# Mutating a minibinder against Wound-induced protein 1

The target is Wound-induced protein 1.

Target sequence: MASTEISTANEKIYESSSDLIIVQNKATVEKLYKALSQGLALETVADLVATDLEYWFHGPPRCHHMMRVLTGESQADSVPFRFEPRSVTPIGGACVIAEGWEGAKAYWVHVWTVKDGVITQFREYFNTWLTVSDLQSPAVNGWDVSTGHRSLSTVWQSMPRDLFRRSLPSLLLAI

Starting binder sequence: MSEESRRRLKEIANAIFDLAIEVRQFAAAAKEYRQRELSEFLRYVEKQLRAFSQAIREVIKEEQ

A model of the two together, with the target as the first chain:
Amino acid sequence: MASTEISTANEKIYESSSDLIIVQNKATVEKLYKALSQGLALETVADLVATDLEYWFHGPPRCHHMMRVLTGESQADSVPFRFEPRSVTPIGGACVIAEGWEGAKAYWVHVWTVKDGVITQFREYFNTWLTVSDLQSPAVNGWDVSTGHRSLSTVWQSMPRDLFRRSLPSLLLAI
Amino acid sequence: MSEESRRRLKEIANAIFDLAIEVRQFAAAAKEYRQRELSEFLRYVEKQLRAFSQAIREVIKEEQ
């Protein structure tokens, strides 16, 4: 009786700690989008983003919209690009994925990496079918080497609306 | 300054900013491949390019 209860309590503590990190990472990313939607000054989000933020971009030229905002680049000549996510999904202990539309023609996906409450990496995709997979350890049971197959599990898939009928490029992100 | 010249300078500033962001991506790649000194140099280049882009925008504002 007592050892079973202790074991159960330990499992709850570990699960609560993992769930807390996941919730905190999601909240960090949501706080960024909320501040931007409210037109708040960059100083209000400076603590959320690393000064050495790593950035990766997959889209047409002149579509570095989020980096213009994060670097304080002037937007005097253009209508601001609004990032209102339709979903914000934490993946594992470090990754948060947001997606949405700006108008009818710009489907965007953001992949944020969060460490200790600070965003350290950012990937931005425009008009792309993105599949995100978890690379399992190649040392586990050696099963990847013998078959020529790596065991990949899809942990997130972009979900453009059914009304989007045009062929889009497809990319795979392994995290 | 004419409206055409103003428009062209704004396009130049935008192009410099886009180039700065491309350099930043190379800095991230260099860091991933553990080329720390190259990554730091590329970050410096990126910051200079963004400063040039901003300087052009300030010139445009002063001519209004």
């Amino acid at each position: 009786m007592a050892s079973t209860e202790i074991s159960t309590a330990n499992e709850k503590i570990y699960e609560s700690s993992s769930d807390l990190i996941i919730v905190q990472n999601k909240a960090t990313v949501e706080k960024l989008y909320k501040a931007l939607s409210q037109g708040l000054a960059l100083e209000t989000v400076a603590d959320l983003v690393a000064t050495d933020l790593e950035y990766w971009f997959h889209g047409p030229p002149r579509c570095h919209h989020m980096m213009r905002v994060l670097t304080g680049e002037s937007q005097a000549d253009s209508v601001p690009f609004r990032f209102e996510p339709r979903s914000v999904t934490p993946i594992g202990g470090a990754c948060v994925i947001a997606e949405g539309w700006e108008g009818a023609k710009a489907y965007w996906v953001h992949v944020w990496t969060v460490k200790d409450g600070v965003i350290t990496q950012f990937r931005e995709y425009f008009n792309t079918w993105l599949t995100v997979s978890d690379l399992q350890s190649p040392a586990v049971n050696g099963w990847d080497v013998s078959t020529g197959h790596r065991s990949l599990s899809t942990v997130w898939q972009s979900m453009p609306r059914d009304l989007f009928r045009r062929s889009l490029p497809s990319l795979l992100l392994a995290i | 300054m004419s409206e055409e010249s103003r428009r062209r300078l704004k396009e130049i500033a935008n192009a410099i900013f886009d180039l700065a962001i491309e350099v930043r991506q190379f800095a991230a790649a260099a860091k991933e491949y553990r080329q720390r000194e190259l990554s730091e140099f590329l970050r410096y280049v990126e910051k200079q390019l963004r400063a040039f882009s901003q300087a052009i925008r300030e010139v445009i504002k002063e001519e209004q």

Every structure and every effect on binding described here is inferred by computation, not measured.

## F17I/Q25F/R50K

The variant F17I/Q25F/R50K scores below the starting design, which serves as the parent. In the binder's first helix, it trades an aromatic ring for a branched side chain and an amide for a ring; in the second, it keeps a positive charge. Neither design can be placed reliably on the target, so contacts cannot explain the drop.

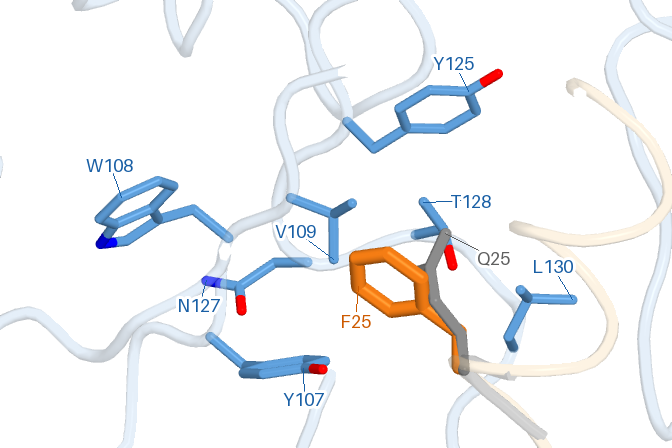
Q25F, with the parent overlaid on the variant's pose, the old side chain in gray, the new in orange, and target residues including Tyr107, Trp108 and Tyr125 in blue. These views use one predicted model apiece and draw its polar contacts as dashes; a bond that most other predictions lack is treated as absent in the text.

## F17H/I21Y/R57N

F17H/I21Y/R57N is predicted to weaken binding. Two hydrophobic side chains on the binder's first helix become more polar, and the second helix loses a positive charge. The binding mode remains uncertain, leaving no particular interaction to blame.

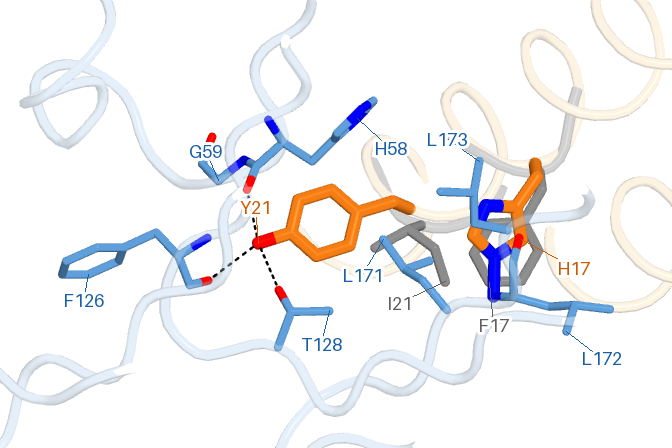
I21Y and F17H near target His58, Phe126 and Leu173, with the parent overlaid on the variant's pose.

## F17W/Q25L

With F17W/Q25L, the binder scores about level with the parent. A larger ring at position 17 and a nonpolar side chain at 25 offer more surface to bury, but no dependable placement emerges. The parent stays.

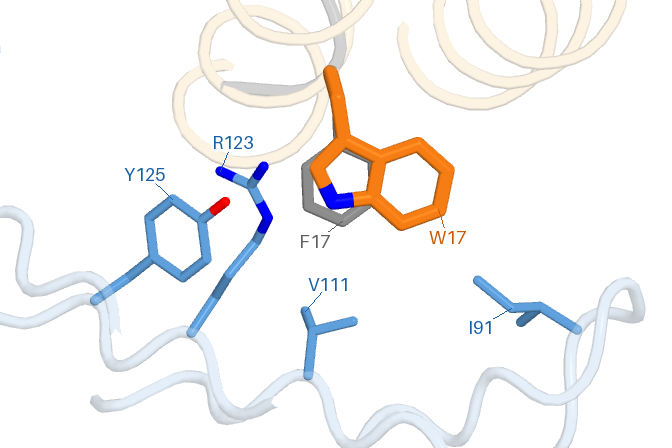
F17W near target Ile91, Val111, Arg123 and Tyr125, with the parent superimposed on the variant.

## D18T/R50K

D18T/R50K scores below the parent. Threonine removes a negative charge from the binder's first helix and is generally a poor helix former, while lysine offers fewer hydrogen bond donors than arginine. The modelled complexes are too uncertain to show whether either matters.

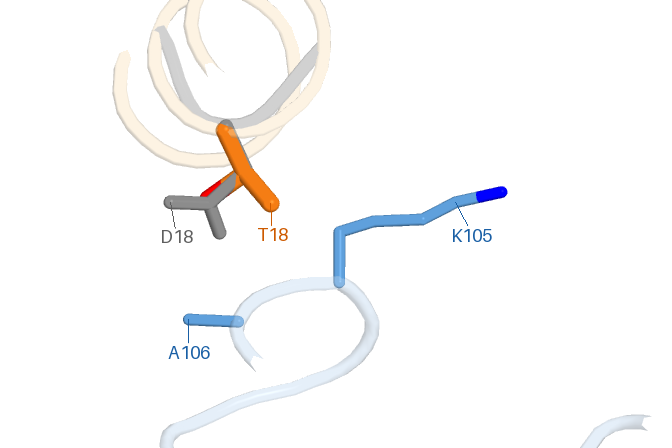
D18T beside target Lys105 and Ala106, with the parent superimposed on the variant.

## K10H/R43N

The pair K10H/R43N is also predicted to weaken binding. Each binder helix gives up a long, positive side chain for a shorter, largely neutral one. There is still no trustworthy interface to interpret.

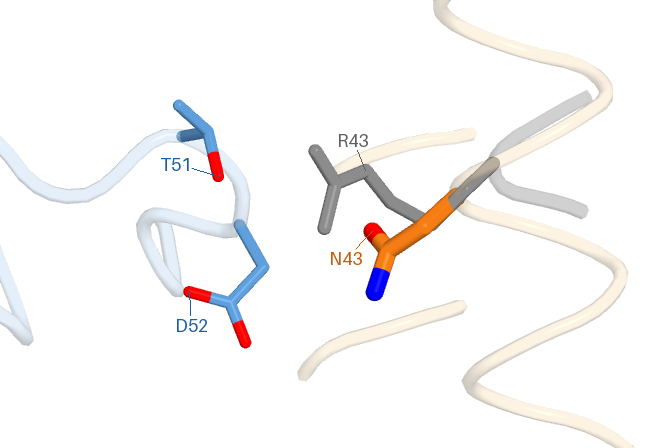
R43N beside target Thr51 and Asp52.

## E32Q/R43F/Q54R

E32Q/R43F/Q54R scores far above the parent, and the binder now has a well-defined position on the target. On its second helix, Phe43 rests against target Asp52, and Arg54 forms a salt bridge with target Glu73, which neutral glutamine could not do. On the first helix, Gln32 only grazes target Trp56.

The charge pair and the ring's packing plausibly anchor the second helix at separate points, although no mutation can be credited alone. All three are carried forward in the new parent.

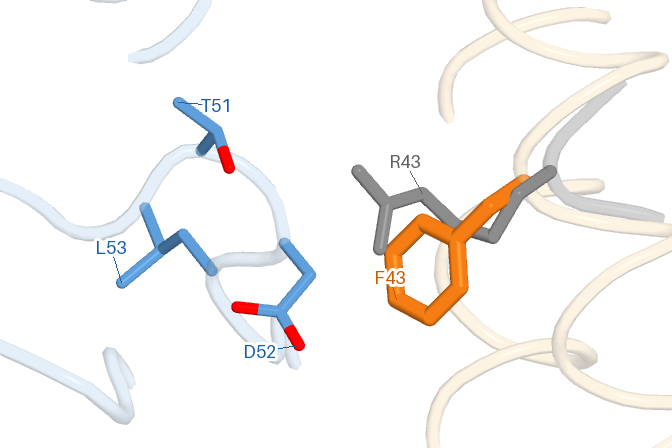
R43F with target Thr51, Asp52 and Leu53.

## F17H/I21L

F17H/I21L is predicted to weaken binding greatly. In the parent, Phe17 lies against target Arg68 and Glu73, while Ile21 nestles among target Tyr55, His64 and Met67. The variant loses this defined binding mode. Histidine is smaller and more polar than phenylalanine, and leucine branches differently from isoleucine, so either could disturb the fit.

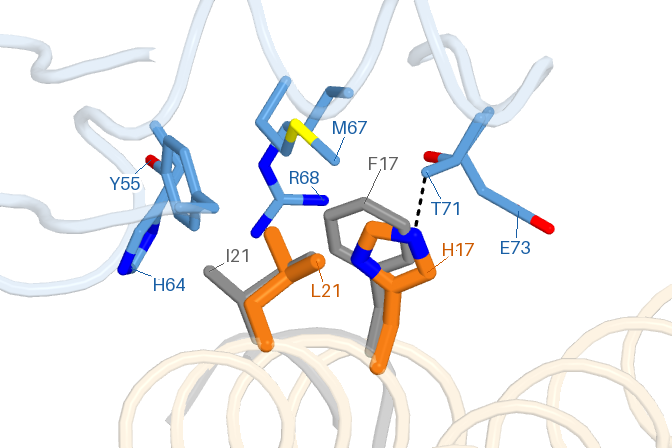
F17H and I21L with target Tyr55, His64, Met67, Arg68 and Glu73.

## A28G/R57P

The A28G/R57P variant scores below the parent. Binder Ala28 sits against target Glu54 and Trp56, which glycine, lacking the methyl group, hardly reaches. Binder Arg57 pairs with target Glu73 but also lies near the like charge of target Arg68; proline makes no lasting contact. Both new residues tend to destabilize helices, so the cost may come from the fold as well as the interface.

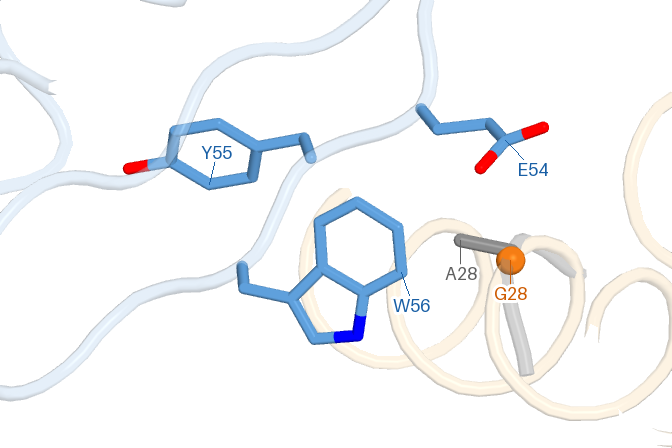
A28G beside target Glu54, Tyr55 and Trp56.

## N14D/F43E

N14D/F43E scores far below the parent, and its placement becomes uncertain. The parent's Asn14 hydrogen bonds to target Gln75, and its Phe43 leans on target Asp52. Glutamate at 43 would replace that ring with a negative charge next to another. Such repulsion is a plausible cause, but this variant does not separate the two mutations.

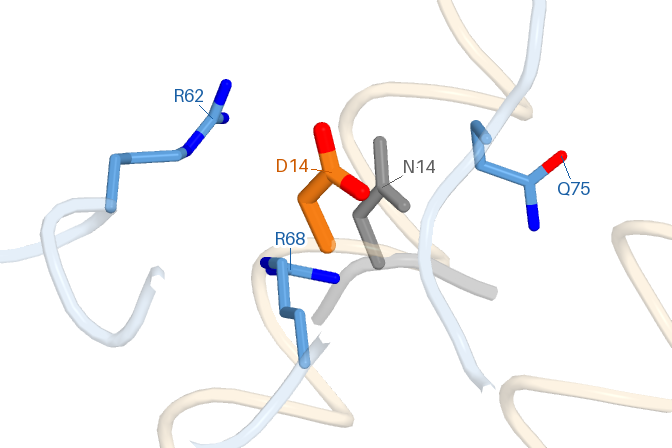
N14D with target Arg62, Arg68 and Gln75.

## A28S/R57N

A28S/R57N is predicted to strengthen binding greatly. Binder Ser28 keeps alanine's packing against target Glu54 and Trp56 and adds a hydrogen bond to the backbone of target Tyr55. A small hydroxyl-bearing side chain seems well suited to this close approach to a strand.

Binder Asn57 has no persistent partner, so the salt bridge to target Glu73 goes, along with the likely repulsion from target Arg68. Elsewhere, binder Phe43 gains contact with target Leu53. The benefit could come from either mutation, and both pass into the new parent.

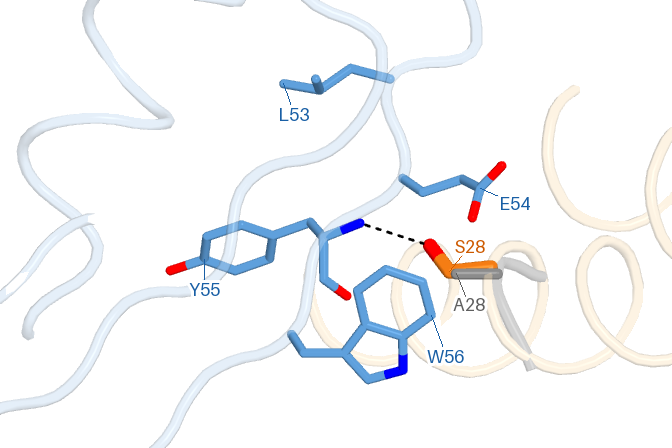
A28S with target Leu53, Glu54, Tyr55 and Trp56.

## Q25I/K31Q/R54K

With Q25I/K31Q/R54K, the design scores far below the parent. The parent's Gln25 lies along target Tyr55, Trp56 and Phe57 and hydrogen bonds to the Phe57 backbone. Its Lys31 forms salt bridges with target Asp52 and Glu54, as its Arg54 does with target Glu73.

The variant docks differently: Ile25 meets target Tyr107 and Val109, Gln31 hydrogen bonds to target Arg86, and Lys54 finds no stable partner. Changing several polar anchors together probably undermines the original arrangement.

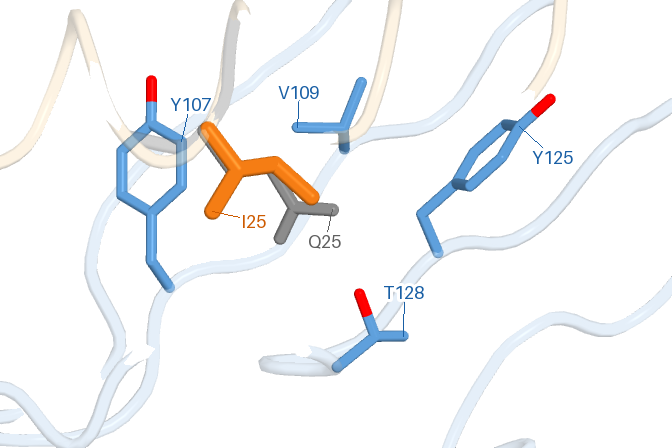
Q25I near target Tyr107, Val109 and Tyr125, with the parent overlaid on the variant's pose.

## K10D/S28H

K10D/S28H is predicted to weaken binding sharply. Binder Lys10 forms a salt bridge with target Asp77, whereas Asp10 sets two negative charges side by side. Binder His28 still touches target Glu54, but loses Trp56 and hydrogen bonds to the backbone of Leu53 instead of Tyr55.

Binder Arg24 and Lys31 also lose their contacts with target Tyr55 and Glu54, respectively, while binder Asn14 and Asp18 gain some packing. The bulkier ring may shift the helix, compounding the charge reversal.

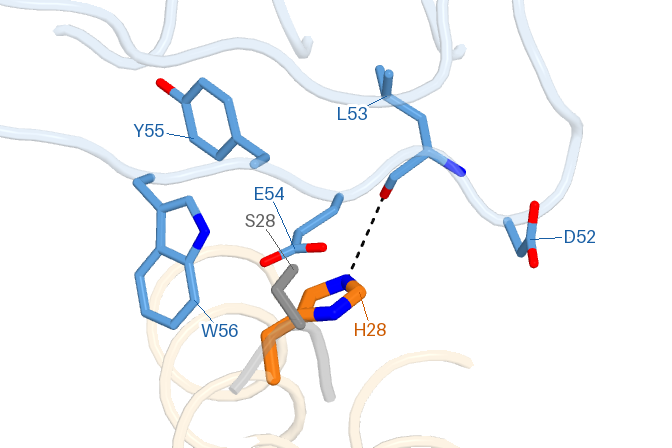
S28H beside the target stretch from Asp52 to Trp56.

## D18N/I21F

D18N/I21F scores below the parent. Neutralizing binder Asp18 exchanges its packing and salt bridge with target Arg62 for a hydrogen bond to target Arg68. Binder Phe21 retains target His64 and Met67, but leaves Tyr55 and reaches Arg68 and Thr71. Binder Asn14 also loses a hydrogen bond to target Arg68, and binder Arg54 its packing against target Glu73. The lost charge pair, the larger ring or both may be responsible.

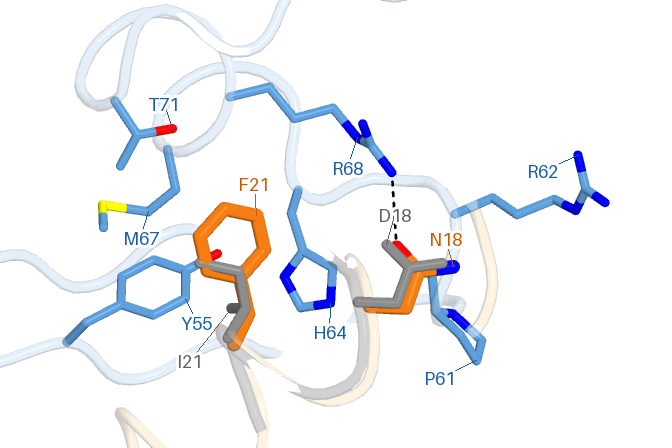
I21F and D18N with target Tyr55, Arg62, His64, Met67 and Arg68.

## Q25R/Q32L/R54Y

The triple mutation Q25R/Q32L/R54Y is predicted to weaken binding greatly, and leaves no reliable model of the complex. Tyrosine cannot reproduce the salt bridge from binder Arg54 to target Glu73, and arginine may fit poorly where binder Gln25 meets the backbone of target Phe57. Binder Gln32, which only brushes target Trp56, has less contact to lose.

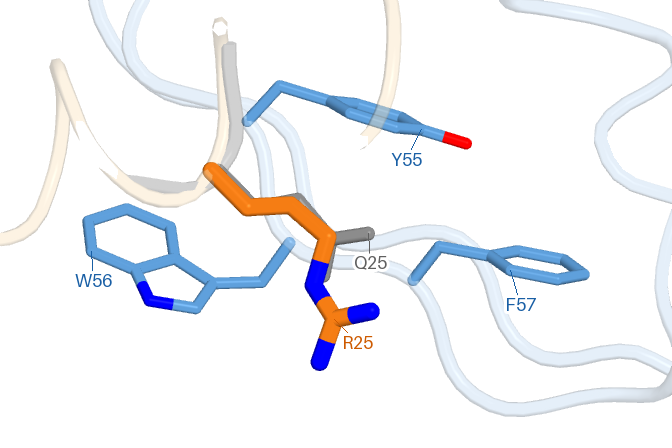
Q25R with target Tyr55, Trp56 and Phe57.

## N14D/I21M

N14D/I21M scores above the parent. Binder Asp14 keeps the hydrogen bond to target Gln75, turns the one to target Arg68 into a salt bridge, and presses against target Arg62. Binder Met21 touches target Tyr55, His64 and Met67, as isoleucine does, but with a more flexible chain.

Nearby, binder Phe17 gains contact with target His64, and binder Asp18 and Arg24 add hydrogen bonds to the target backbone at Arg62 and Thr51, respectively. The salt bridge from binder Lys10 to target Asp77 is lost.

An acid appears to suit these target arginines, which points toward F43E as the trouble in N14D/F43E, though the parents differ and neither variant isolates N14D. This design becomes the parent.

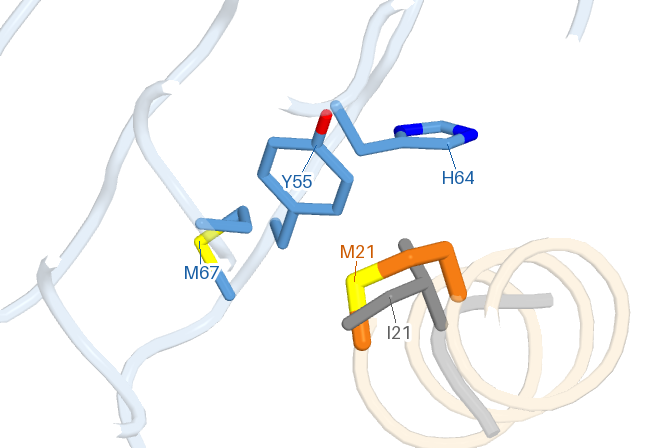
I21M among target Tyr55, His64 and Met67.

## Q25M/K31R

Q25M/K31R leaves predicted binding about unchanged. Binder Met25 preserves the packing along target Tyr55, Trp56 and Phe57 but lacks glutamine's backbone hydrogen bond. Binder Arg31 keeps the salt bridges to target Asp52 and Glu54, adding packing and a backbone hydrogen bond at Asp52, while binder Glu11 pairs with target Arg62. These changes may cancel or may each matter little. The parent is retained.

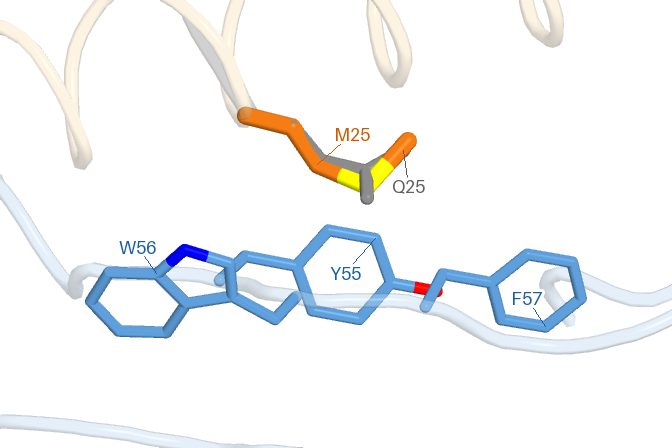
Q25M beside target Tyr55, Trp56 and Phe57.

## Q25M/Q32R

Q25M/Q32R likewise scores on a par with the parent and is not carried forward. Binder Met25 again covers the aromatic stretch without the hydrogen bond. Binder Arg32 contacts target Trp56 more fully than glutamine does, but approaches the like charge of target Arg123, perhaps offsetting the gain. Together, the two Q25M variants suggest that this hydrogen bond is dispensable if packing is preserved.

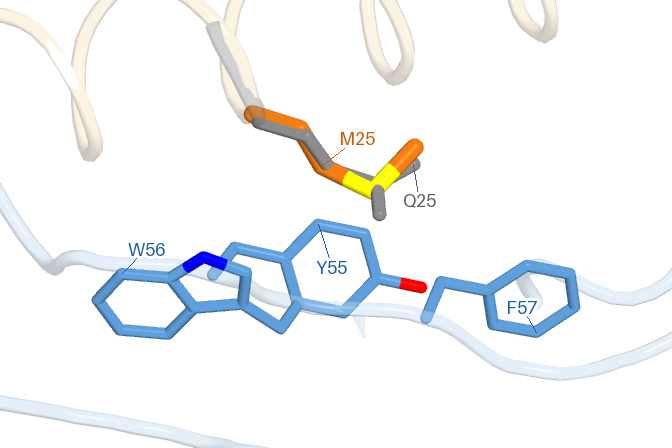
Q25M shown with target Tyr55, Trp56 and Phe57.

## D18N/R50Y

D18N/R50Y is predicted to weaken binding sharply. Binder Asp18 holds target Arg62 through packing, a salt bridge and a backbone hydrogen bond, whereas Asn18 merely skims that region. Binder Tyr50 stays against target Thr71 and hydrogen bonds to its backbone, but gives up Arg50's packing and salt bridge with target Glu73.

Binder Asp14, Phe17 and Arg24 lose contacts too, suggesting that removing both charge pairs loosens the wider interface.

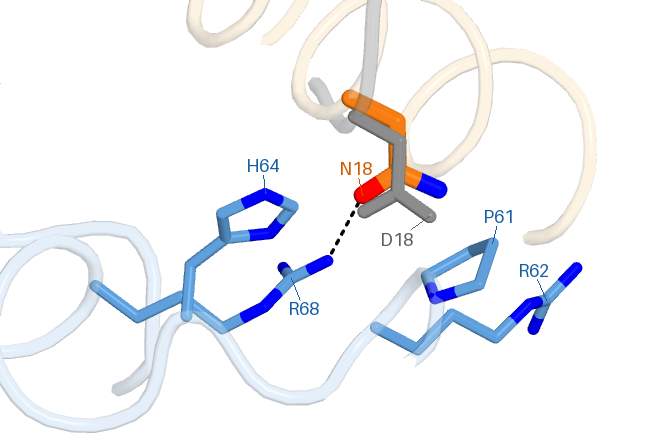
D18N with target Pro61, Arg62, His64 and Arg68.

## The final design: N14D/I21M/A28S/E32Q/R43F/Q54R/R57N

The best design is the parent reached with N14D/I21M, which also carries E32Q/R43F/Q54R and A28S/R57N. It scores far above the starting binder, and its interface is predicted with confidence.

Final binder sequence: MSEESRRRLKEIADAIFDLAMEVRQFASAAKQYRQRELSEFLFYVEKQLRAFSRAINEVIKEEQ

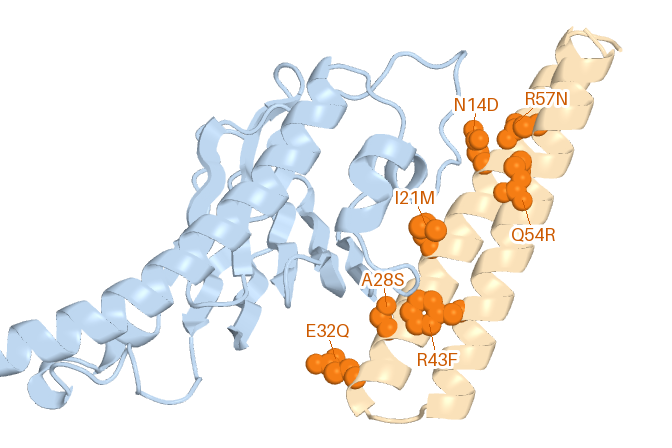
The final complex, with the target in pale blue, the binder in pale orange and side chains that differ from the start as orange spheres.

## What this target wants from a binder

The predictions favor charges matched to each patch of the target. Acids at binder positions 14 and 18 face target Arg68 and Arg62. Lysine or arginine at 31 meets target Asp52 and Glu54, and arginines at 50 and 54 converge on target Glu73.

Between these patches, the models favor hydrophobic packing: phenylalanine at binder position 17 against target His64, Arg68 and Glu73, and methionine or isoleucine at 21 against target Tyr55, His64 and Met67. On the second helix, Phe43 covers target Asp52 and Leu53.

The target backbone from Thr51 to Phe57 offers hydrogen bonds to binder Arg24, Gln25 and Ser28. Position 28 appears to suit a small polar side chain, while 25 also tolerates methionine.

The predictions disfavor removing the charges at binder positions 18, 50 and 54, placing acids at 10 or 43 near target aspartates, putting histidine at 17 or a ring at 21 or 28, and introducing glycine and proline into the helices. Because every variant combines mutations, each of these single-position preferences remains an inference.